Designing a nanobody against an integrase DNA-binding domain

The target, an integrase DNA-binding domain-containing protein from Enterobacterales: MALSDTAVRRAKATGKSYTLPDDTGLSLAVAPKGGKSWHFRYYWCGKQKRMSLGQYPEMTLREARQARDQASALLAQGSIRAEFPQRGLLFGAAI

The starting nanobody: QVQLVESGGGLVQAGGSLRLSCAASGFTVRIFFMHWYRQAPGKEREWVAAILGGGSRTHYADSVKGRFTISRDNAKNTVYLQMNSLKPEDTAVYYCNVGLDTDDGSSLAYWGQGTQVTVSS

Backbone model:
């Protein structure tokens, strides 16, 4: 069930967090005050993961789908690697 | 489809500077985590620096802090590593890499051919 530009634009603040799903792991997350951000859900090493792609309206639905497709291509084409002991401060900070 | 091409390496005397470039295709560097790694002869590949997706936050290995700067030009889809005050110990093949933002610190790794940096004393 895919989003439309109209549905994205018309999504309103409700006082609660909610999401509107697009296709292939993309969703629009709507904050209680109405802020809108793009999330991409995927699987990595058997676990479900989620990343933020950007915010609406700076990132349009078309651009969010593009970012989702790029992330999907990276997952499909990339090598899965075991984490090494030095995962970098970046990975530690991101947890 | 996804390609990372490193360039800008060369021979330089200790104390000198080099700027490495990583041209990316098949994805947008702005959104993803970008890294530099290096591998000296006979050693394992080690992480050097990272720039986070969506912003300008950067992180560095202790051995390069204050000397190296990672940056990104989103319009050119390119990541840079400015290396100043180079030491013979910085001699290595340098690789850039891309990863996804994950909540457990895992990432995908893509590797190009790398670019050789040689620092003579």
């Amino acid at each position: 069930m895919a989003l439309s530009d109209t549905a994205v634009r018309r999504a309103k603040a409700t006082g609660k967090s909610y999401t509107l799903p697009d296709d292939t792991g993309l969703s629009l997350a709507v904050a209680p005050k109405g802020g809108k951000s793009w999330h991409f859900r995927y699987y990595w090493c058997g676990k479900q993961k989620r990343m933020s792609l950007g915010q609406y309206p700076e990132m349009t639905l078309r651009e969010a789908r593009q970012a989702r497709d790029q992330a999907s291509a990276l997952l499909a084409q990339g090598s899965i690697r075991a984490e090494f002991p030095q995962r970098g401060l970046l990975f530690g900070a991101a947890i | 489809q996804v390609q990372l091409v490193e360039s800008g390496g060369g021979l330089v005397q200790a104390g000198g500077s080099l700027r490495l470039s990583c041209a990316a295709s098949g994805f947008t560097v702005r959104i993803f985590f970008m890294h530099w790694y290096r591998q000296a002869p006979g050693k394992e590949r080690e992480w050097v620096a990272a720039i986070l997706g969506g912003g300008s936050r950067t992180h560095y290995a202790d051995s390069v802090k204050g000397r190296f700067t990672i940056s990104r030009d989103n319009a050119k889809n390119t990541v840079y590593l400015q290396m100043n005050s180079l030491k013979p110990e910085d001699t290595a093949v340098y690789y850039c890499n891309v990863g996804l933002d994950t909540d457990d610190g895992s990432s995908l790794a893509y590797w190009g051919q790398g670019t050789q940096v040689t620092v003579s004393s």

The site combines a helical face of the target, including Ala67, Gln70, Ala71, Leu74 and Leu75, with a neighbouring strand bearing Lys49 and Met51. The binder meets it mainly through its CDR1 and CDR3 loops. Numbering runs sequentially along each chain and follows no antibody scheme. Every structure and outcome here is a computed prediction, not an assay result. Each design is built on the current lead and compared with it, beginning with the starting nanobody.

Design 1. Does swapping phenylalanine 27 to tyrosine and leucine 108 to isoleucine damage the interface? Prediction: yes, binding likely suffers. In the lead, Phe27 of CDR1 rests against the target's Gln70 and Leu74, and Leu108 of CDR3 against its Trp44, Leu74 and Leu75. The new design cannot be placed reliably, so it is unclear whether the added hydroxyl or the shifted branch is responsible.

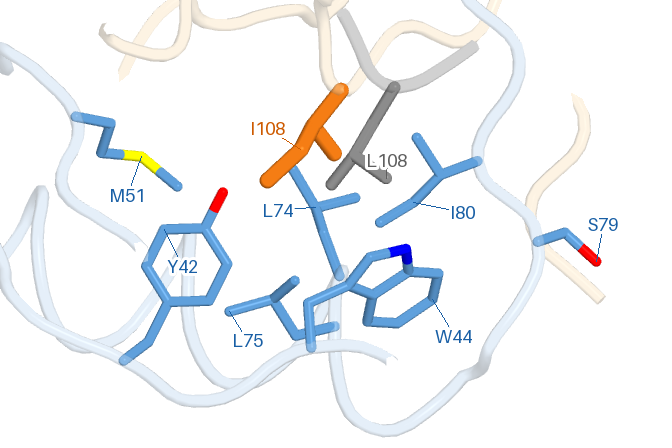
Leucine 108 to isoleucine near target Trp44, Leu74 and Leu75, with the old side chain gray, the new one orange and target residues blue. Dashes in these pictures mark polar contacts in a single prediction; the discussion ignores those that don't recur across predictions.

Design 2. Does swapping leucine 108 to aspartate and tyrosine 110 to methionine, both in CDR3, help or harm binding? Prediction: it harms. Again there is no dependable pose. Aspartate brings a charge to a greasy patch, while methionine gives up the ring that lies against the target's Leu74, Gln77 and Gly78, along with hydrogen bonds to the backbone there. Either could be costly.

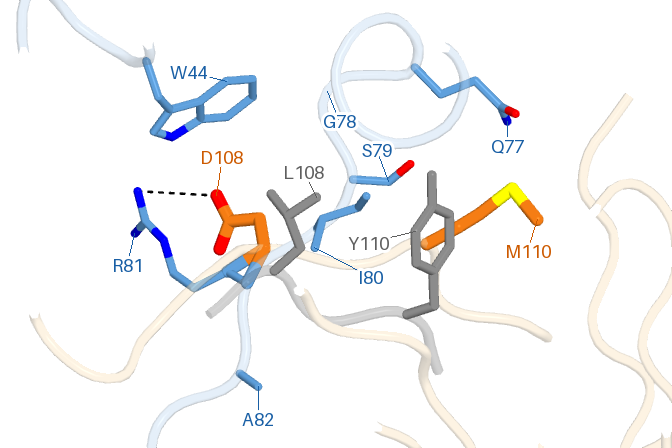
Leucine 108 to aspartate and tyrosine 110 to methionine near target Trp44, Gln77 and Gly78.

Design 3. Is binding compromised by swapping glycine 99 to glutamate and aspartate 101 to lysine in CDR3? Prediction: it isn't; it strengthens. Gly99 has no lasting contact and Asp101 only grazes the target's Tyr42 and Met51. Their replacements also touch lightly, both brushing target Phe91. However, the binder shifts, its Arg30 forms a salt bridge with target Glu63, and its Ile31 and Phe32 gain contacts on the helix. The benefit may therefore be indirect. Both swaps enter the lead.

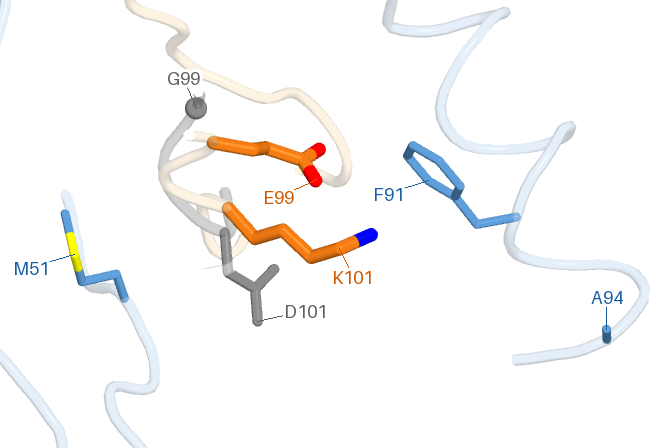
Glycine 99 to glutamate and aspartate 101 to lysine near target Met51 and Phe91.

Design 4. Would swapping phenylalanine 32 to isoleucine and leucine 108 to glutamine be a gain or a loss? Prediction: a large loss. In the lead, Phe32 of CDR1 covers the target's Ala67, Gln70, Ala71 and Leu74, while Leu108 now sits among its Tyr42, Trp44, Ile80 and Ala82. Shrinking one anchor and making the other polar plausibly undermines hydrophobic packing, though no trustworthy pose emerges to show how.

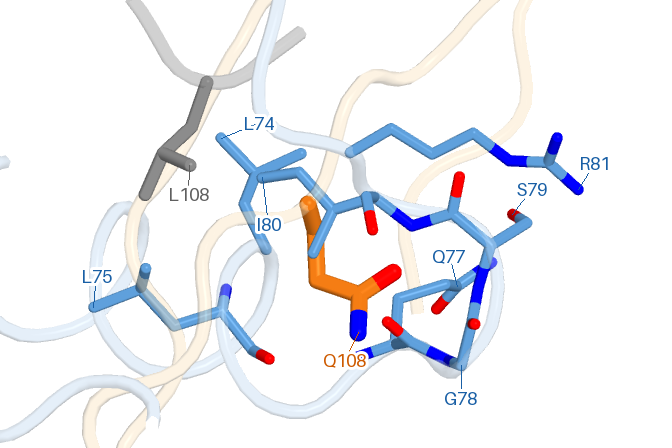
Leucine 108 to glutamine, laid onto the earlier pose, near target Leu74, Leu75 and Ile80.

Design 5. Does swapping isoleucine 31 to methionine in CDR1 damage the interface? Prediction: no, binding likely holds about level. The longer side chain keeps the target's Gln66 and Ala67 and reaches Glu63. Elsewhere, new packing on target Phe91 comes with the loss of binder Val98's contact with Leu74 and binder Tyr110's hydrogen bond to Gln77. These changes may cancel, and the lead stays.

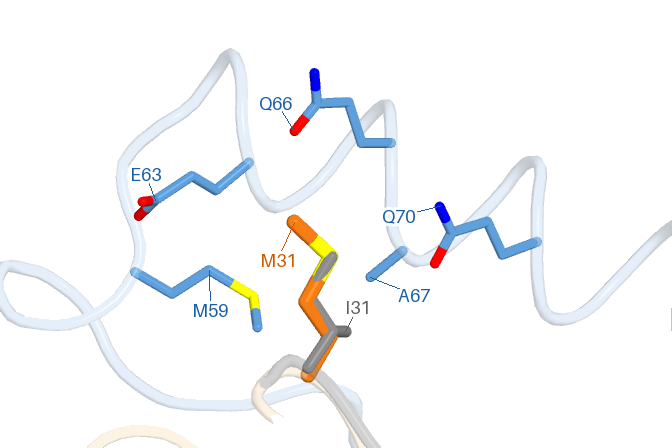
Isoleucine 31 to methionine near target Glu63, Gln66 and Ala67.

Design 6. Does swapping isoleucine 31 to phenylalanine and threonine 102 to phenylalanine help or harm? Prediction: it helps greatly. Phe31 extends beyond the target's Gln66 and Ala67 to Met59, Glu63 and Gln70. In CDR3, Thr102 merely skims target Tyr42 and Arg50, whereas Phe102 lies against Lys49, Arg50, Met51 and Leu75. Broad rings can cover both hydrophobic residues and the carbon stems of charged ones, which probably outweighs some packing lost as the binder moves. The credit cannot be divided, and both swaps are kept.

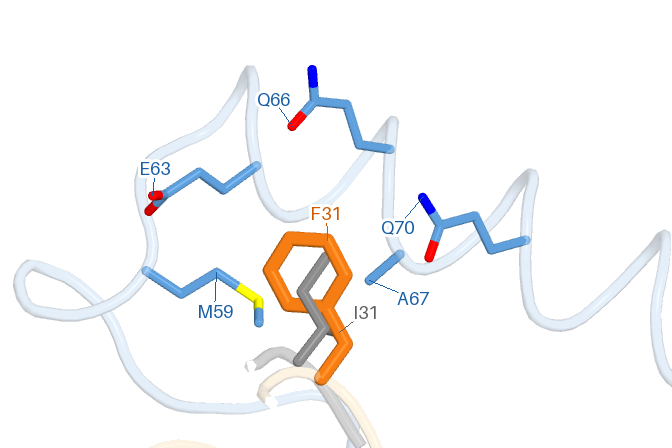
Isoleucine 31 to phenylalanine near target Met59, Glu63, Gln66, Ala67 and Gln70.

Design 7. Is binding compromised by swapping threonine 28 to tyrosine and phenylalanine 32 to tyrosine in CDR1? Prediction: yes, it is. Position 28 keeps its backbone hydrogen bond to target Gln70 but trades the side-chain one for packing. Tyr32 hydrogen-bonds to the backbone of target Ala67 and Ala71, yet both it and binder Leu100 stop packing against Ala71. Burying a hydroxyl there may cost more than its bonds return, although the swap at 28 could also be responsible.

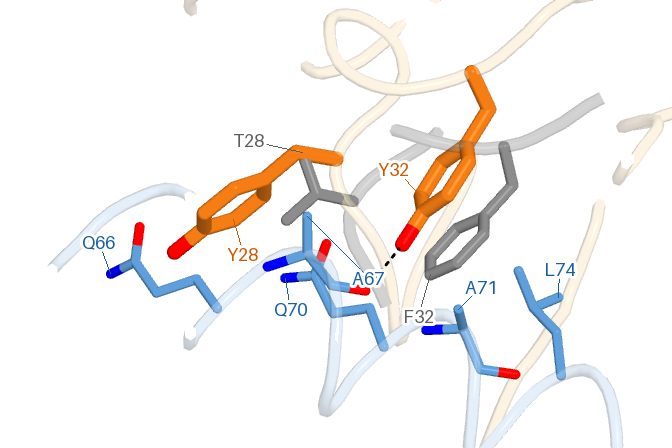
Threonine 28 to tyrosine and phenylalanine 32 to tyrosine near target Ala67, Gln70 and Ala71.

Design 8. Would swapping alanine 109 to histidine in CDR3 be a gain or a loss? Prediction: neither one. Neither side chain makes lasting contact with the target, which may explain the tolerance. The pose shifts and binder Leu100 loses target Ala71, with little net effect. The lead is unchanged.

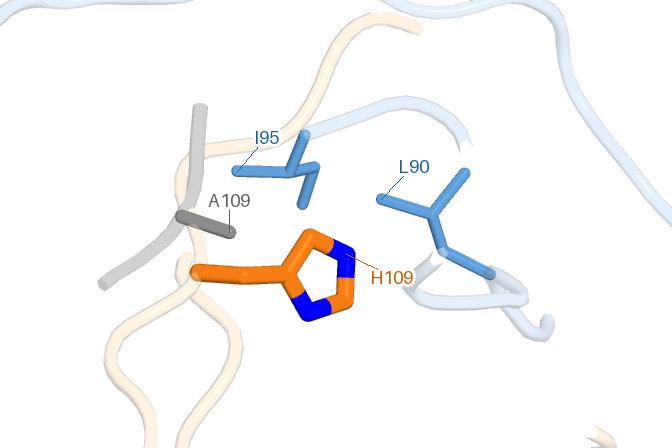
Alanine 109 to histidine with target Leu90 and Ile95.

Design 9. Does swapping arginine 30 to tyrosine in CDR1 and arginine 57 to glutamate in CDR2 damage the interface? Prediction: no, binding likely stays about the same. The salt bridge to target Glu63 gives way to a hydrogen bond with the backbone of target Glu58, and binder Phe31 loses target Met59. Position 57 stays clear of the target. The bridge seems replaceable here, but neither swap is kept.

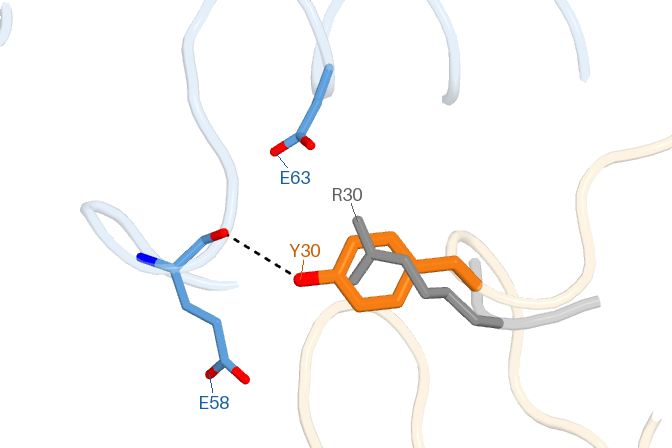
Arginine 30 to tyrosine near target Glu58 and Glu63.

Design 10. Does swapping threonine 28 to isoleucine and leucine 100 to isoleucine help or harm? Prediction: it harms. Like tyrosine, Ile28 forfeits the side-chain hydrogen bond to target Gln70. In CDR3, Leu100 nestles among the target's Met51, Ala71, Leu74 and Leu75, while Ile100 retains only Met51 and Leu74. Branching closer to the backbone may suit this hollow less well, but the two effects cannot be separated.

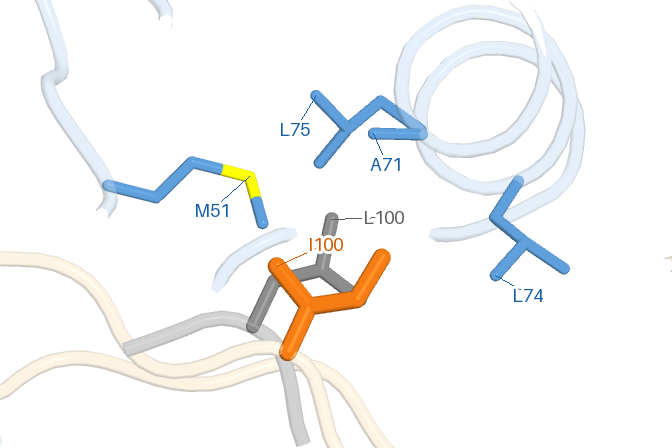
Leucine 100 to isoleucine among target Met51, Ala71, Leu74 and Leu75.

Design 11. Is binding compromised by swapping leucine 108 to phenylalanine? Prediction: it isn't; it improves. Leu108 now touches the target's Leu75 and Ile80, whereas the ring spans Leu74, Leu75, Gly78 and Leu89. As the binder resettles, its Phe27 and Val98 regain packing, while its Tyr110 loses hydrogen bonds to the target backbone. Wider hydrophobic coverage apparently repays that loss. This swap earns the credit alone and joins the lead.

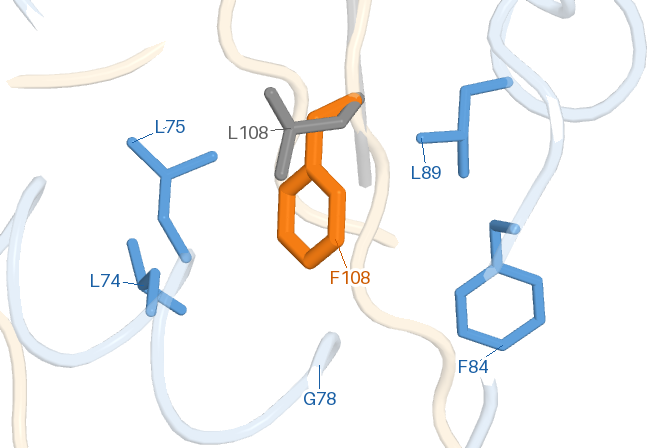
Leucine 108 to phenylalanine near target Leu74, Leu75, Gly78 and Leu89, with the old binder laid onto the new pose.

Design 12. Would swapping leucine 100 to lysine and glycine 105 to arginine in CDR3 be a gain or a loss? Prediction: a heavy loss. Lys100 abandons leucine's hollow and only brushes target Met51. Arg105 grazes target Arg81, where glycine has no steady contact. Binder Phe102 also loses Met51, and binder Asp103 loses its backbone hydrogen bond to target Arg50. Putting a charge at a hydrophobic anchor is the likelier cause, though Arg105 may contribute.

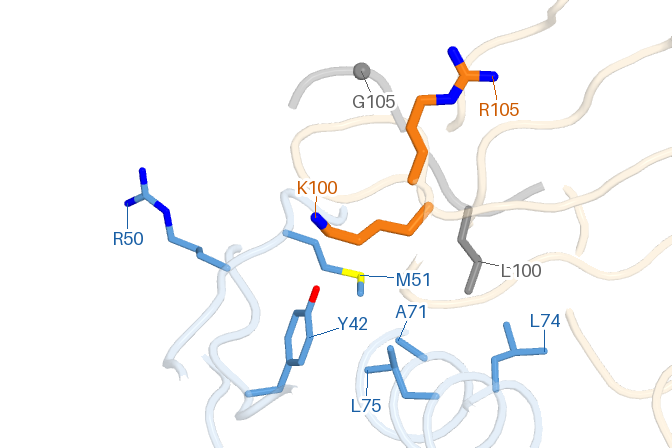
Leucine 100 to lysine and glycine 105 to arginine with target Met51, Ala71, Leu74 and Leu75.

Design 13. Does swapping glycine 53 to lysine and alanine 109 to histidine damage the interface? Prediction: no, it likely benefits binding. In CDR2, Lys53 hydrogen-bonds to the backbone of target Ser52, which glycine does not reach. Position 109 loses a faint contact with target Leu89, and binder Tyr110 settles against target Gly78. Histidine alone makes little difference in design 8, which points toward the lysine, although that comparison uses an earlier lead. Both swaps carry forward.

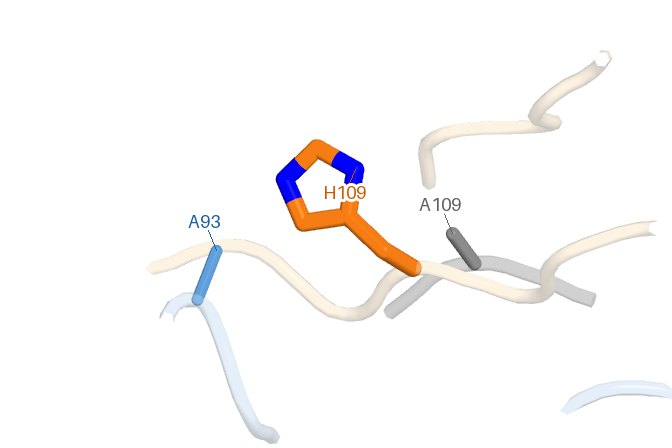
Alanine 109 to histidine with target Ala93.

Design 14. Does swapping phenylalanine 32 to valine and aspartate 103 to glutamine help or harm? Prediction: it harms severely. Val32 loses the ring's hold on the target's Gln70, Ala71 and Leu74, presumably being too short. In CDR3, Gln103 keeps the backbone hydrogen bond to target Arg50 and adds a bond to target His39, but being neutral it cannot keep the Arg50 salt bridge. Both losses may matter.

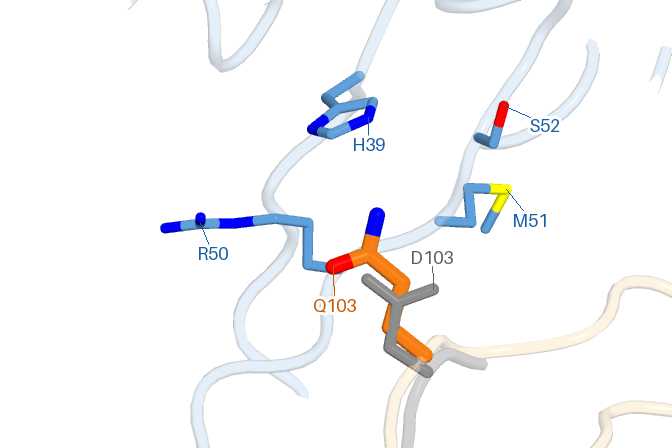
Aspartate 103 to glutamine near target His39 and Arg50, with the old binder laid onto the new pose.

Design 15. Is binding compromised by swapping leucine 52 to isoleucine in CDR2? Prediction: no, it remains essentially intact. Neither residue holds steady contact with the target, so the position of the branch probably matters little. Binder Tyr110 slips off target Gly78 without appreciable cost, and the lead stays.

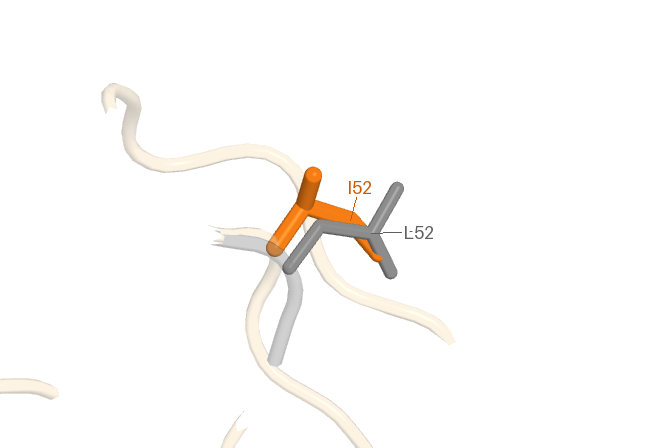
Leucine 52 to isoleucine, with no target residue close enough to draw.

Design 16. Would swapping arginine 30 to tyrosine and phenylalanine 108 to proline be a gain or a loss? Prediction: a loss. Tyr30 drops the salt bridge to target Glu63, this time with no replacement. Small, rigid proline only skims the target's Leu75 and Ala82, where phenylalanine covers Leu74, Leu75 and Gly78. Since design 9 tolerates Tyr30, proline is the stronger suspect, though it is not tested alone.

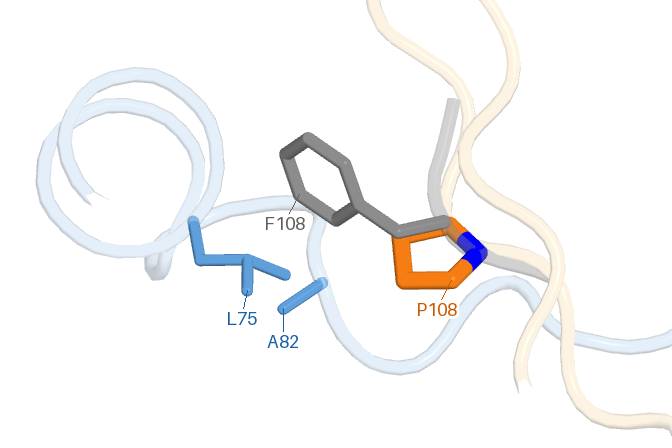
Phenylalanine 108 to proline near target Leu75 and Ala82, with the old binder laid onto the new pose.

The best overall is design 13, predicted to bind far better than the start, with a confidently modelled interface. It carries the new residues Phe31, Lys53, Glu99, Lys101, Phe102, Phe108 and His109.

Its sequence: QVQLVESGGGLVQAGGSLRLSCAASGFTVRFFFMHWYRQAPGKEREWVAAILKGGSRTHYADSVKGRFTISRDNAKNTVYLQMNSLKPEDTAVYYCNVELKFDDGSSFHYWGQGTQVTVSS

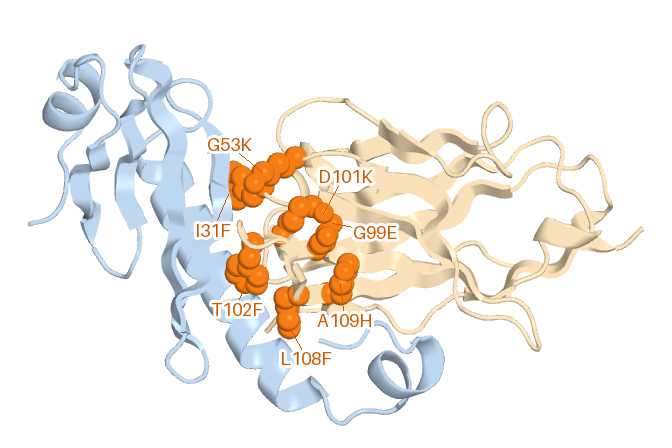
The final complex, with the target pale blue, the binder pale orange and side chains that differ from the start as orange spheres.

The predictions favor broad hydrophobic coverage of the target's Met51, Ala71, Leu74 and Leu75 and the surface around them. On the binder, that means leucine at 100 and phenylalanine at 31, 32, 102 and 108, flanked by Phe27 and Tyr110. Around this core they favor polar partners: binder Thr28 for target Gln70, Lys53 for the Ser52 backbone, and Asp103 and Asp104 for Arg50 and Lys49. Binder Arg30 pairs with target Glu63 but appears more negotiable, and positions 52, 57 and 109 tolerate the swaps tried.

The predictions disfavor designs that shrink or add a hydroxyl to Phe32, put lysine or isoleucine at 100, make 108 polar or swap it to isoleucine or proline, or remove the side-chain bonds of Thr28, Asp103 or Tyr110. These warnings come from paired swaps, so the share of each remains an inference.